# A helical minibinder against an ABM domain-containing protein

The target is an ABM domain-containing protein from unclassified Candidatus Aminicenantes, and the sequence shown may be one domain of it. The site consists of a helical stretch and its neighboring loops, where hydrophobic side chains lie between acidic ones.

Target sequence: MNLRVGRRTGFMIPNPADTKNPSKTRGENMFARVTTLPFLVEKYDEGVRIFKESVVPAAKAQKGFRAAFLLGNRKDGRGLALTFWDDEASAVANEENLYYQEQLIKFLPNFTSDPIREGFEVVVEAR

Starting binder, 93 residues: SKLKRLKKEVLDNFIELYNAAIRLDSEEAEEKIREIIKLVEDNIKVGSEYKDKMLKGLYDLLKVPIDDPNYKEKIAEIIELNKKLFDELEAMQ

Co-folded model of the target and the binder:
Amino acid sequence: MNLRVGRRTGFMIPNPADTKNPSKTRGENMFARVTTLPFLVEKYDEGVRIFKESVVPAAKAQKGFRAAFLLGNRKDGRGLALTFWDDEASAVANEENLYYQEQLIKFLPNFTSDPIREGFEVVVEAR
Amino acid sequence: SKLKRLKKEVLDNFIELYNAAIRLDSEEAEEKIREIIKLVEDNIKVGSEYKDKMLKGLYDLLKVPIDDPNYKEKIAEIIELNKKLFDELEAMQ
Repeated sequence: MNLRVGRRTGFMIPNPADTKNPSKTRGENMFARVTTLPFLVEKYDEGVRIFKESVVPAAKAQKGFRAAFLLGNRKDGRGLALTFWDDEASAVANEENLYYQEQLIKFLPNFTSDPIREGFEVVVEAR
Repeated sequence: SKLKRLKKEVLDNFIELYNAAIRLDSEEAEEKIREIIKLVEDNIKVGSEYKDKMLKGLYDLLKVPIDDPNYKEKIAEIIELNKKLFDELEAMQ
């Protein structure tokens, strides 16, 4: 039985065999993995702690890591984990090596609903 | 490797078990518990204290109502045993 993150039928985990590791001849578009972290309000601080103390160090150790952010709304417990990678292949590789799943499972006791994971090319970057 | 594929399949089922617990879906939760038991029993033949404790925890969880306020905590305890089991198995390679 295949792993599914979330229950939406249109959401797919990328298959690494389908993503070539092309040269970056088309510029430096980062790839983002976005995961909903629907915390119980009373577990919000625990969720933030897990991200800071576990996810961040583990993500920094993954090949191609660029940046990580945890967005949160303390009022209703909604969290949104944003991790940024050199390319889609880098993000897919750390799902294949189980980094992502091993970090996600630490949050699941604190959730109110299924997490939803989505991947995006970063098409505009401004600082 | 066969061990890495097994680890992934077991972990995927734990994630689905949590999702079932969040939804209070007792039938799906039982299905995932039994799948994990089957994966472990069929594929891990070595003796291990962590294997024995993990399997006991899973069999006990089948008897716990899905709306037990400690249900997700009990899953988390079993996942810690799973981590120790696979750490032990990986060290044997």

Binder helix 1 runs along this site. At one end, its Lys4, Lys7 and Lys8 meet the target around Asn97, Leu98 and Glu102. In the middle, binder Leu11, Ile15 and Tyr18 cover the target surface from Gln101 to Pro109. Farther along, binder Asn19, Ile22 and Arg23 face the target loop from Thr112 to Asp114. Binder helix 4 contributes Lys72 and Ile79, against target Pro109 and Ile105 respectively.

All structures and binding outcomes here are computer predictions, ranked by how a model scores the interface, and none is measured. Each design modifies the running best, and its substitutions are carried forward only if it ranks better.

## Helix 4 and the hydrophobic center

The substitution p.Lys83Ser ranks worse than the starting design. Binder Lys83, on helix 4, has no lasting contact with the target, yet the serine variant cannot be placed reliably in the complex. The contacts do not explain this result.

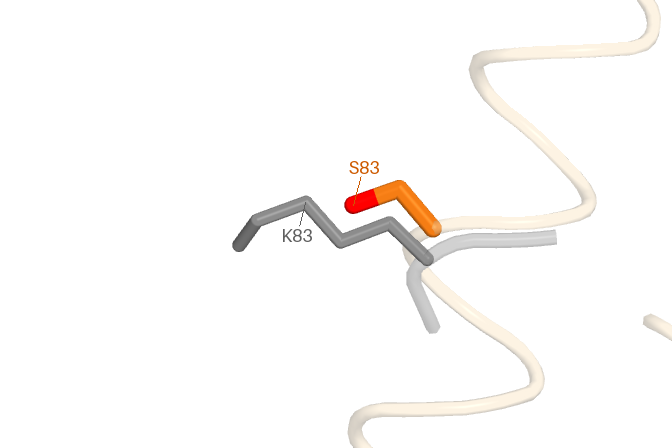
Binder substitution p.Lys83Ser is shown with the old side chain gray and the new one orange; target residues, blue in close-ups, are too distant to appear here. Throughout, dashed lines are the polar contacts of just the one model drawn; some don't hold up in repeat predictions, and the text doesn't count them.

With p.Phe14Met, the design is a poorer predicted binder. Binder Phe14, on helix 1, only grazes target Ile105, and the methionine version yields no trustworthy complex. The ring may help support the binder's own fold, although its target contacts cannot establish that.

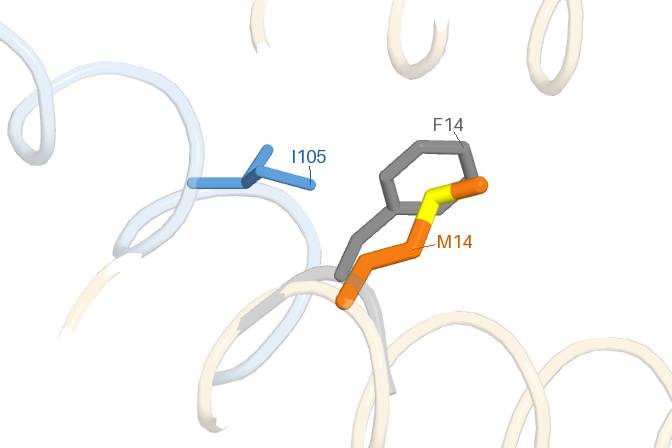
Binder substitution p.Phe14Met is shown beside target Ile105.

The design carrying p.Tyr18Phe is predicted to bind better and becomes the running best. Both rings rest against target Ile105, Leu108 and Pro109. Removing the hydroxyl may suit this nonpolar patch, but the contact partners stay the same and offer no further explanation.

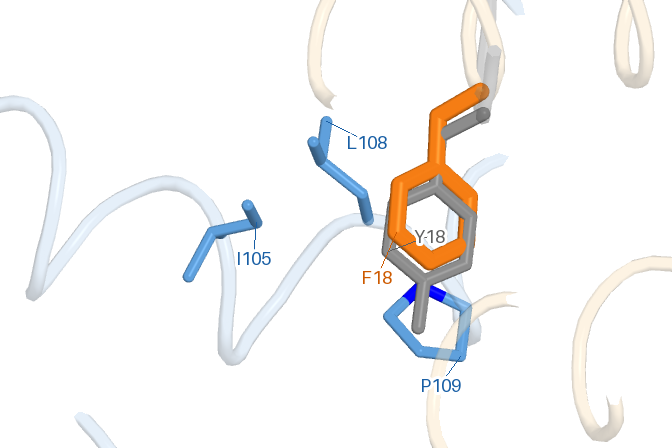
Binder substitution p.Tyr18Phe is shown with target Ile105, Leu108 and Pro109.

## Along helix 1 and the flanking target loops

The pair p.Leu11Tyr + p.Arg23His ranks far worse. In the running best, binder Leu11 lightly brushes target Leu98, Glu102 and Ile105, while binder Arg23 forms a salt bridge with target Asp114. The variant has no dependable placement. Tyrosine could crowd the interface, and the shorter, mostly neutral histidine could lose the charge pairing, but these effects cannot be separated.

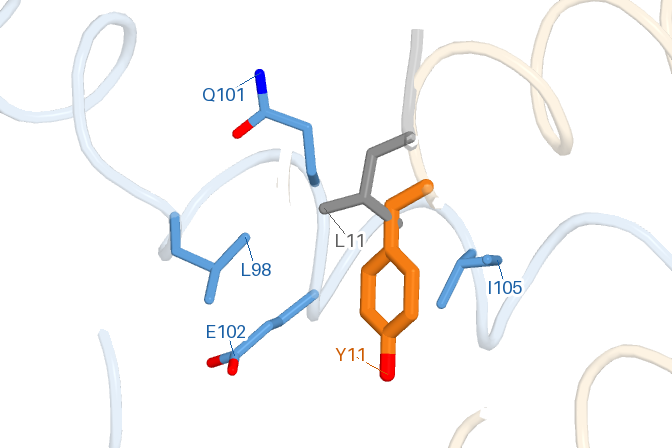
Binder substitution p.Leu11Tyr is shown with target Leu98, Gln101, Glu102 and Ile105.

On its own, p.Asn19His is computed to be strongly unfavorable. Binder Asn19 lies against target Asp114. Histidine keeps that contact, adds a hydrogen bond to it and reaches target Pro115, while binder Ile15 gains target Leu104. These additions do not explain the decline, though burying a polar ring may cost more than a hydrogen bond repays.

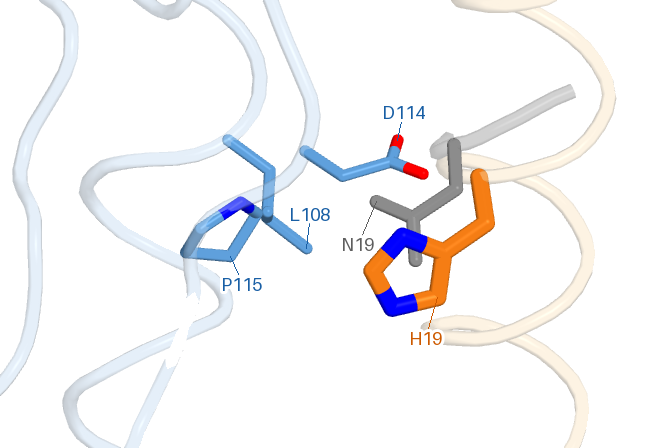
Binder substitution p.Asn19His is shown with target Leu108, Asp114 and Pro115.

The double charge reversal p.Lys4Glu + p.Lys72Glu is predicted to bind far worse. Beforehand, binder Lys4 touches target Asn97, and binder Lys72 donates a hydrogen bond to the backbone of target Phe111. Afterward, the binder's position is uncertain. Repulsion from this acidic site is plausible, but neither substitution can be blamed individually.

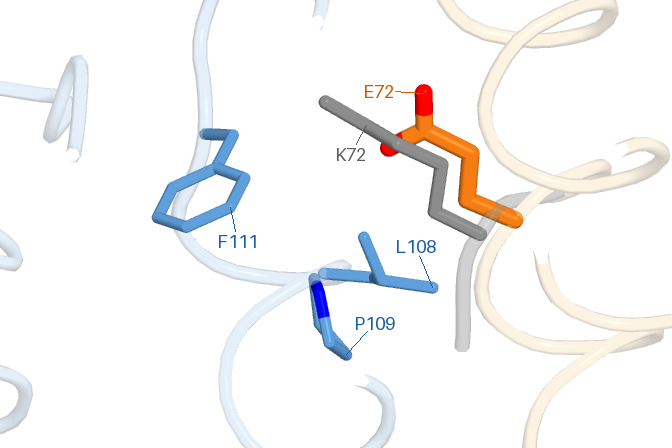
Binder substitution p.Lys72Glu is shown with target Leu108, Pro109 and Phe111.

With p.Lys4Asn, the design ranks about the same, so lysine stays. Packing against target Asn97 gives way to glancing contact with target Glu96 and Leu98. A positive charge at binder position 4 therefore seems dispensable.

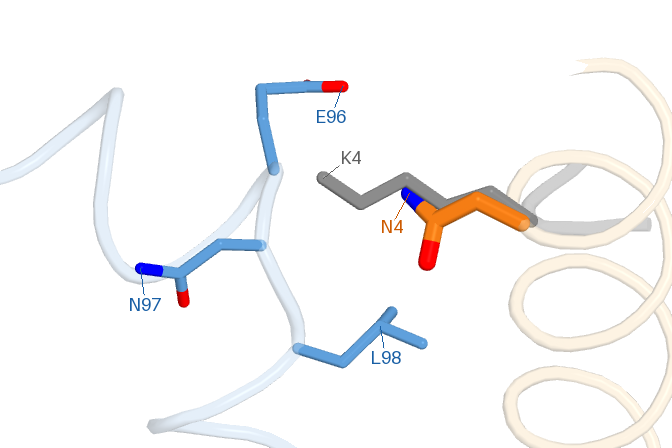
Binder substitution p.Lys4Asn is shown near target Glu96, Asn97 and Leu98.

Combining p.Asp12Tyr + p.Ile22Lys gives a much poorer predicted binder. Binder Asp12 scarcely reaches target Gln101, whereas binder Ile22 sits against target Thr112 and Ser113. No reliable complex emerges for the variant. Placing a charge where isoleucine meets the loop may be costly, although the tyrosine could also contribute.

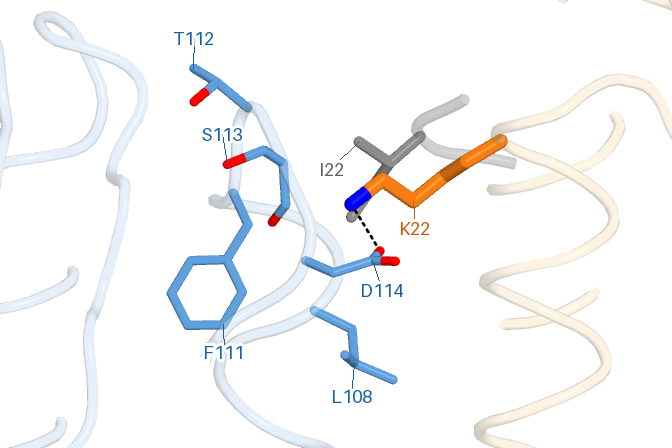
Binder substitution p.Ile22Lys is shown with target Leu108 and the loop from Phe111 to Asp114.

By the score, p.Arg23Tyr is far inferior. It removes the arginine that pairs with target Asp114, and the model no longer settles on a convincing arrangement. Because this substitution comes alone, it is more direct evidence that a long, positive side chain helps anchor this end of helix 1.

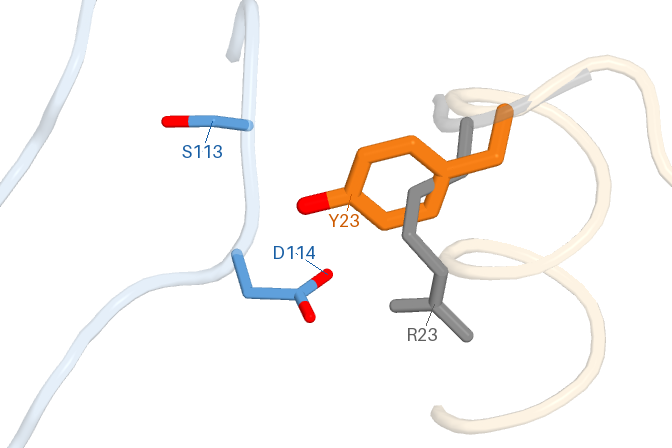
Binder substitution p.Arg23Tyr is shown beside target Ser113 and Asp114.

The pair p.Lys4Met + p.Phe18Tyr ranks better, and both substitutions enter the running best. Binder position 4 shifts from target Asn97 to Leu98, a natural partner for nonpolar methionine. The restored binder Tyr18 meets target Ile105, Leu108 and Pro109, as phenylalanine does.

This design differs from the start only by Met4, so methionine earns the credit for the predicted gain over that sequence. Which ring works better at position 18 alongside Met4 remains untested.

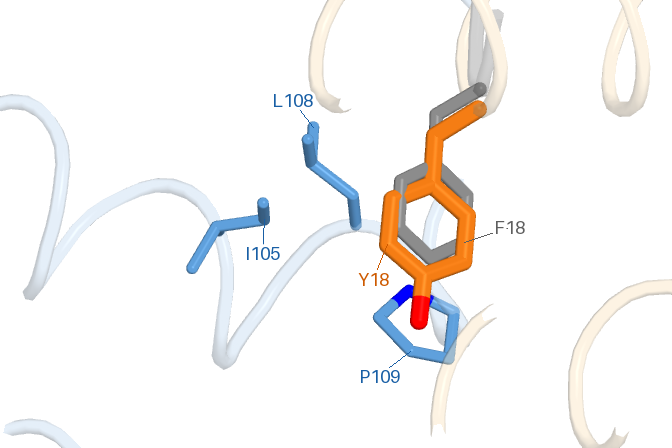
Binder substitution p.Phe18Tyr is shown with target Ile105, Leu108 and Pro109.

The design with p.Asn19Tyr is predicted to bind worse. Where asparagine meets only target Asp114, tyrosine also reaches Leu108 and Pro115. However, binder Ile15 loses target Leu108, and binder Tyr18 loses target Ile105 and Pro109. The large ring may gain its local packing by shifting the neighboring turns of the helix.

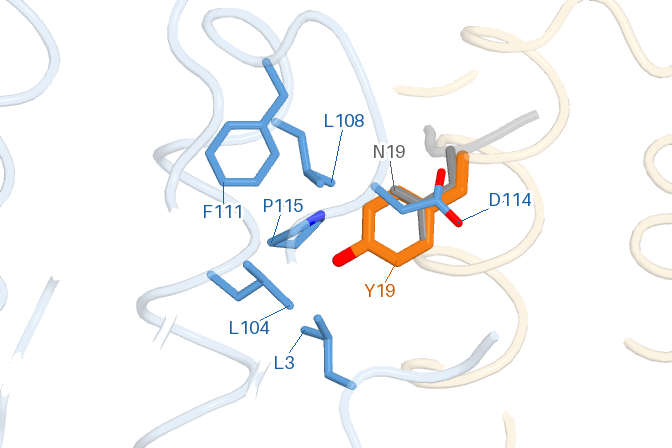
Binder substitution p.Asn19Tyr is shown among target residues including Leu108, Phe111, Asp114 and Pro115.

The substitution p.Asp12Leu is computed to be roughly neutral and is not kept. Either side chain at binder position 12 only skims target Gln101, which suggests that leucine finds little surface to bury here.

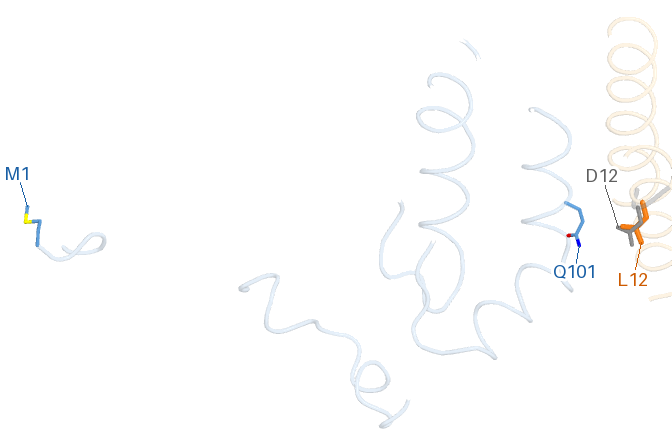
Binder substitution p.Asp12Leu is shown with target Met1 and Gln101.

Together, p.Lys7Ile + p.Glu16Gln rank worse. Isoleucine preserves the packing of binder Lys7 against target Leu98 but cannot reproduce its salt bridge to target Glu102. Binder position 16 has no persistent target partner in either form. The missing bridge is the likelier cause, though no design isolates it.

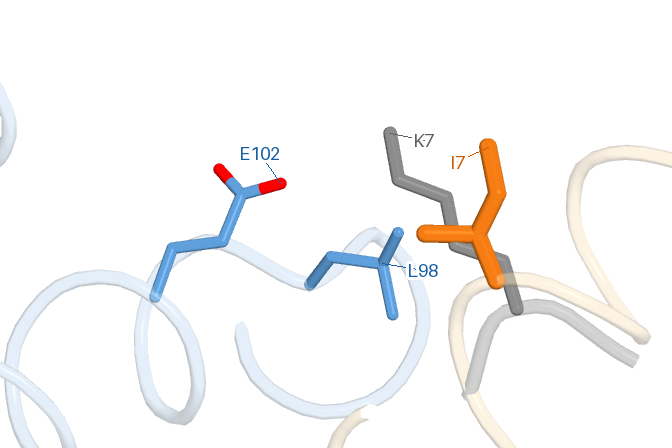
Binder substitution p.Lys7Ile is shown beside target Leu98 and Glu102.

## Where the target helix meets the Asp114 loop

The combination p.Ile15Lys + p.Asn19Phe is computed to be highly unfavorable. Binder Ile15 spans target Gln101, Ile105 and Leu108, whereas lysine meets only Leu104. Binder Phe19 keeps asparagine's contact with target Asp114 and adds Leu108, Phe111, Ser113 and Pro115. Meanwhile, binder Tyr18 loses target Ile105, and binder Ile22 loses target Ser113. A charge in the hydrophobic center, a bulky ring at the loop, or both may be responsible.

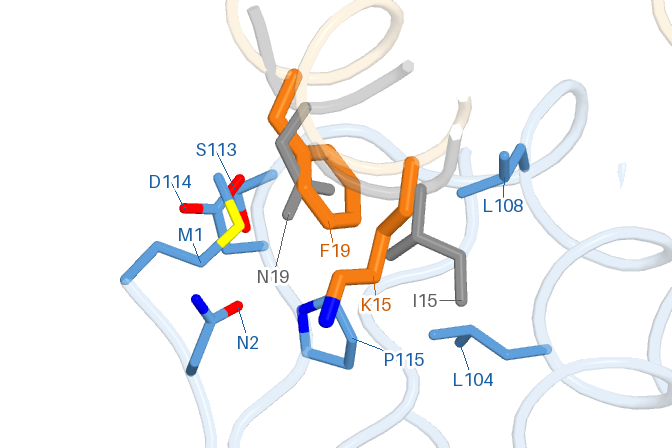
Binder substitutions p.Ile15Lys + p.Asn19Phe are shown with target residues including Leu104, Leu108, Ser113, Asp114 and Pro115.

With p.Asn19Leu, the design is a better predicted binder and takes over as the running best. Leucine retains target Asp114 and adds the nonpolar Leu108 and Pro115. Binder Ile15, Tyr18 and Ile22 give up target Leu108, Ile105 and Ser113 respectively, so lost neighboring contacts need not lower a ranking.

Leucine reaches the same partners as tyrosine at this position, but leaves binder Tyr18 against target Pro109. A reasonable inference is that a moderate aliphatic side chain fits here better than a rigid ring.

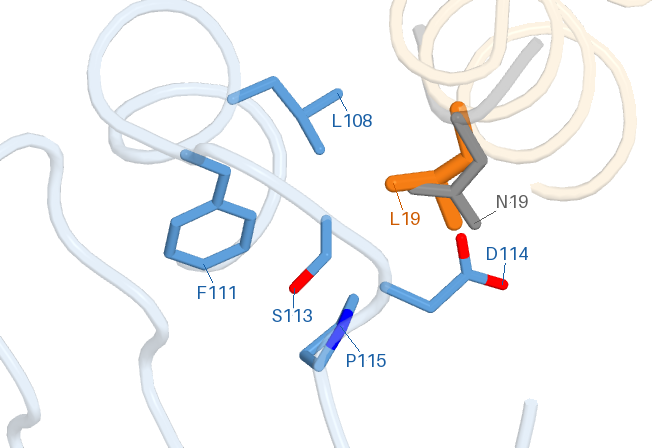
Binder substitution p.Asn19Leu is shown with target Leu108, Phe111, Ser113, Asp114 and Pro115.

## The surface around target Leu98 and Gln101

The design bearing p.Lys8Gln is inferior by the score. Binder Lys8 lies against target Glu96 and Leu98. Glutamine keeps Leu98 and forms a hydrogen bond to the backbone of target Glu95, while binder Leu11 gains target Gln101. A positive charge near these glutamates may be worth more than the new hydrogen bond.

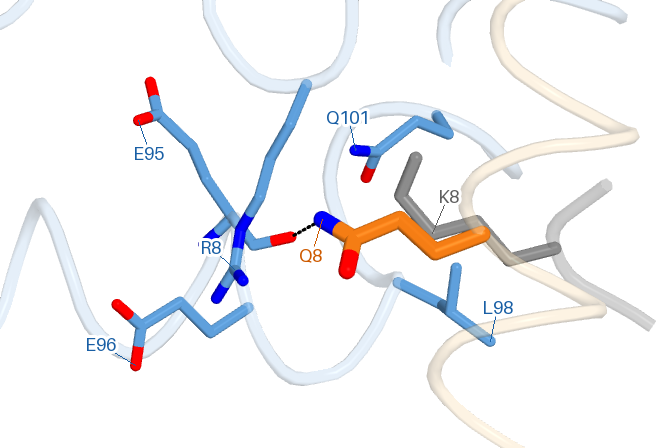
Binder substitution p.Lys8Gln is shown with target Arg8, Glu95, Glu96, Leu98 and Gln101.

The substitution p.Leu11Val is predicted to bind better and is carried forward. In the preceding running best, binder Leu11 contacts target Leu98 and Ile105, whereas valine rests against Gln101. This exchange does not obviously explain the gain. Perhaps the shorter side chain lets helix 1 settle more comfortably against the target.

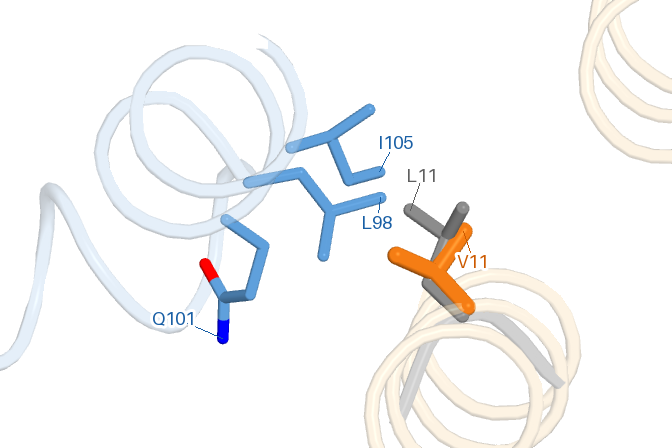
Binder substitution p.Leu11Val is shown with target Leu98, Gln101 and Ile105, with the old binder superimposed on the new pose.

## The interface rim and the Asp114 loop

Introducing p.Glu16Trp leaves the ranking essentially unchanged, and glutamate is retained. Binder Glu16 has no consistent target contact, while tryptophan reaches target Arg7. An aromatic ring can pair well with arginine, but this peripheral contact brings no clear predicted benefit.

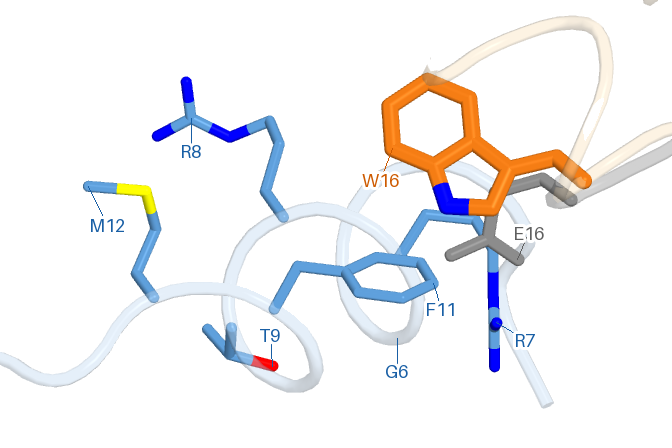
Binder substitution p.Glu16Trp is shown with target Gly6, Arg7, Arg8, Thr9, Phe11 and Met12.

The pair p.Leu19Asn + p.Arg23His ranks much worse. It replaces both the leucine that contacts target Leu108, Asp114 and Pro115 and the arginine that bridges to Asp114. The resulting complex cannot be modelled with confidence. Earlier single substitutions suggest that both binder positions matter, but their shares in this loss are unknown.

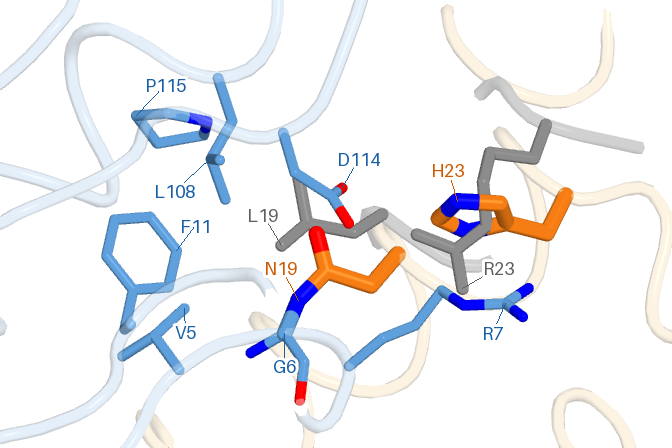
Binder substitutions p.Leu19Asn + p.Arg23His are shown with target residues including Leu108, Asp114 and Pro115.

## The interface as a whole

The overall best design carries p.Lys4Met + p.Leu11Val + p.Asn19Leu. It ranks far better than the start, and its interface is predicted with confidence.

Final sequence: SKLMRLKKEVVDNFIELYLAAIRLDSEEAEEKIREIIKLVEDNIKVGSEYKDKMLKGLYDLLKVPIDDPNYKEKIAEIIELNKKLFDELEAMQ

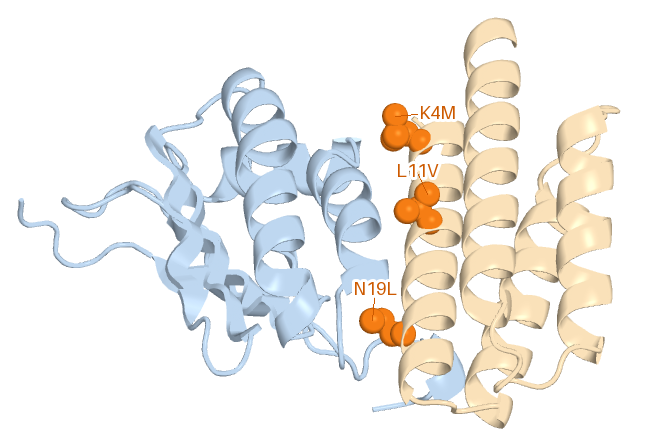
The whole final complex is shown with the target pale blue, the binder pale orange and the side chains that differ from the start as orange spheres.

The predictions favor a binder helix with a largely hydrophobic face and positive charges toward both ends. Binder Met4 covers target Leu98, compact Val11 meets target Gln101, and Ile15 spans target Gln101, Leu104 and Ile105. An aromatic ring at binder position 18 rests on target Leu108 and Pro109. At the loop, aliphatic binder Leu19 contacts target Leu108, Asp114 and Pro115, while binder Ile22 meets target Phe111 and Thr112. Binder Lys7 and Arg23 pair with target Glu102 and Asp114 respectively, and binder Lys8 lies beside target Glu96.

Single substitutions argue against histidine or tyrosine at binder position 19, and for keeping Lys8, Arg23, Phe14 and Lys83, although the last two have little or no target contact. Paired substitutions warn, less conclusively, against lysine at 15 or 22, glutamate at 4 or 72, a bulky ring at 11 and loss of the charge at 7. Added hydrophobic bulk at 12 or 16 makes little predicted difference. Across this site, the predictions favor side chains of fitting size and charge over those that simply make more contacts.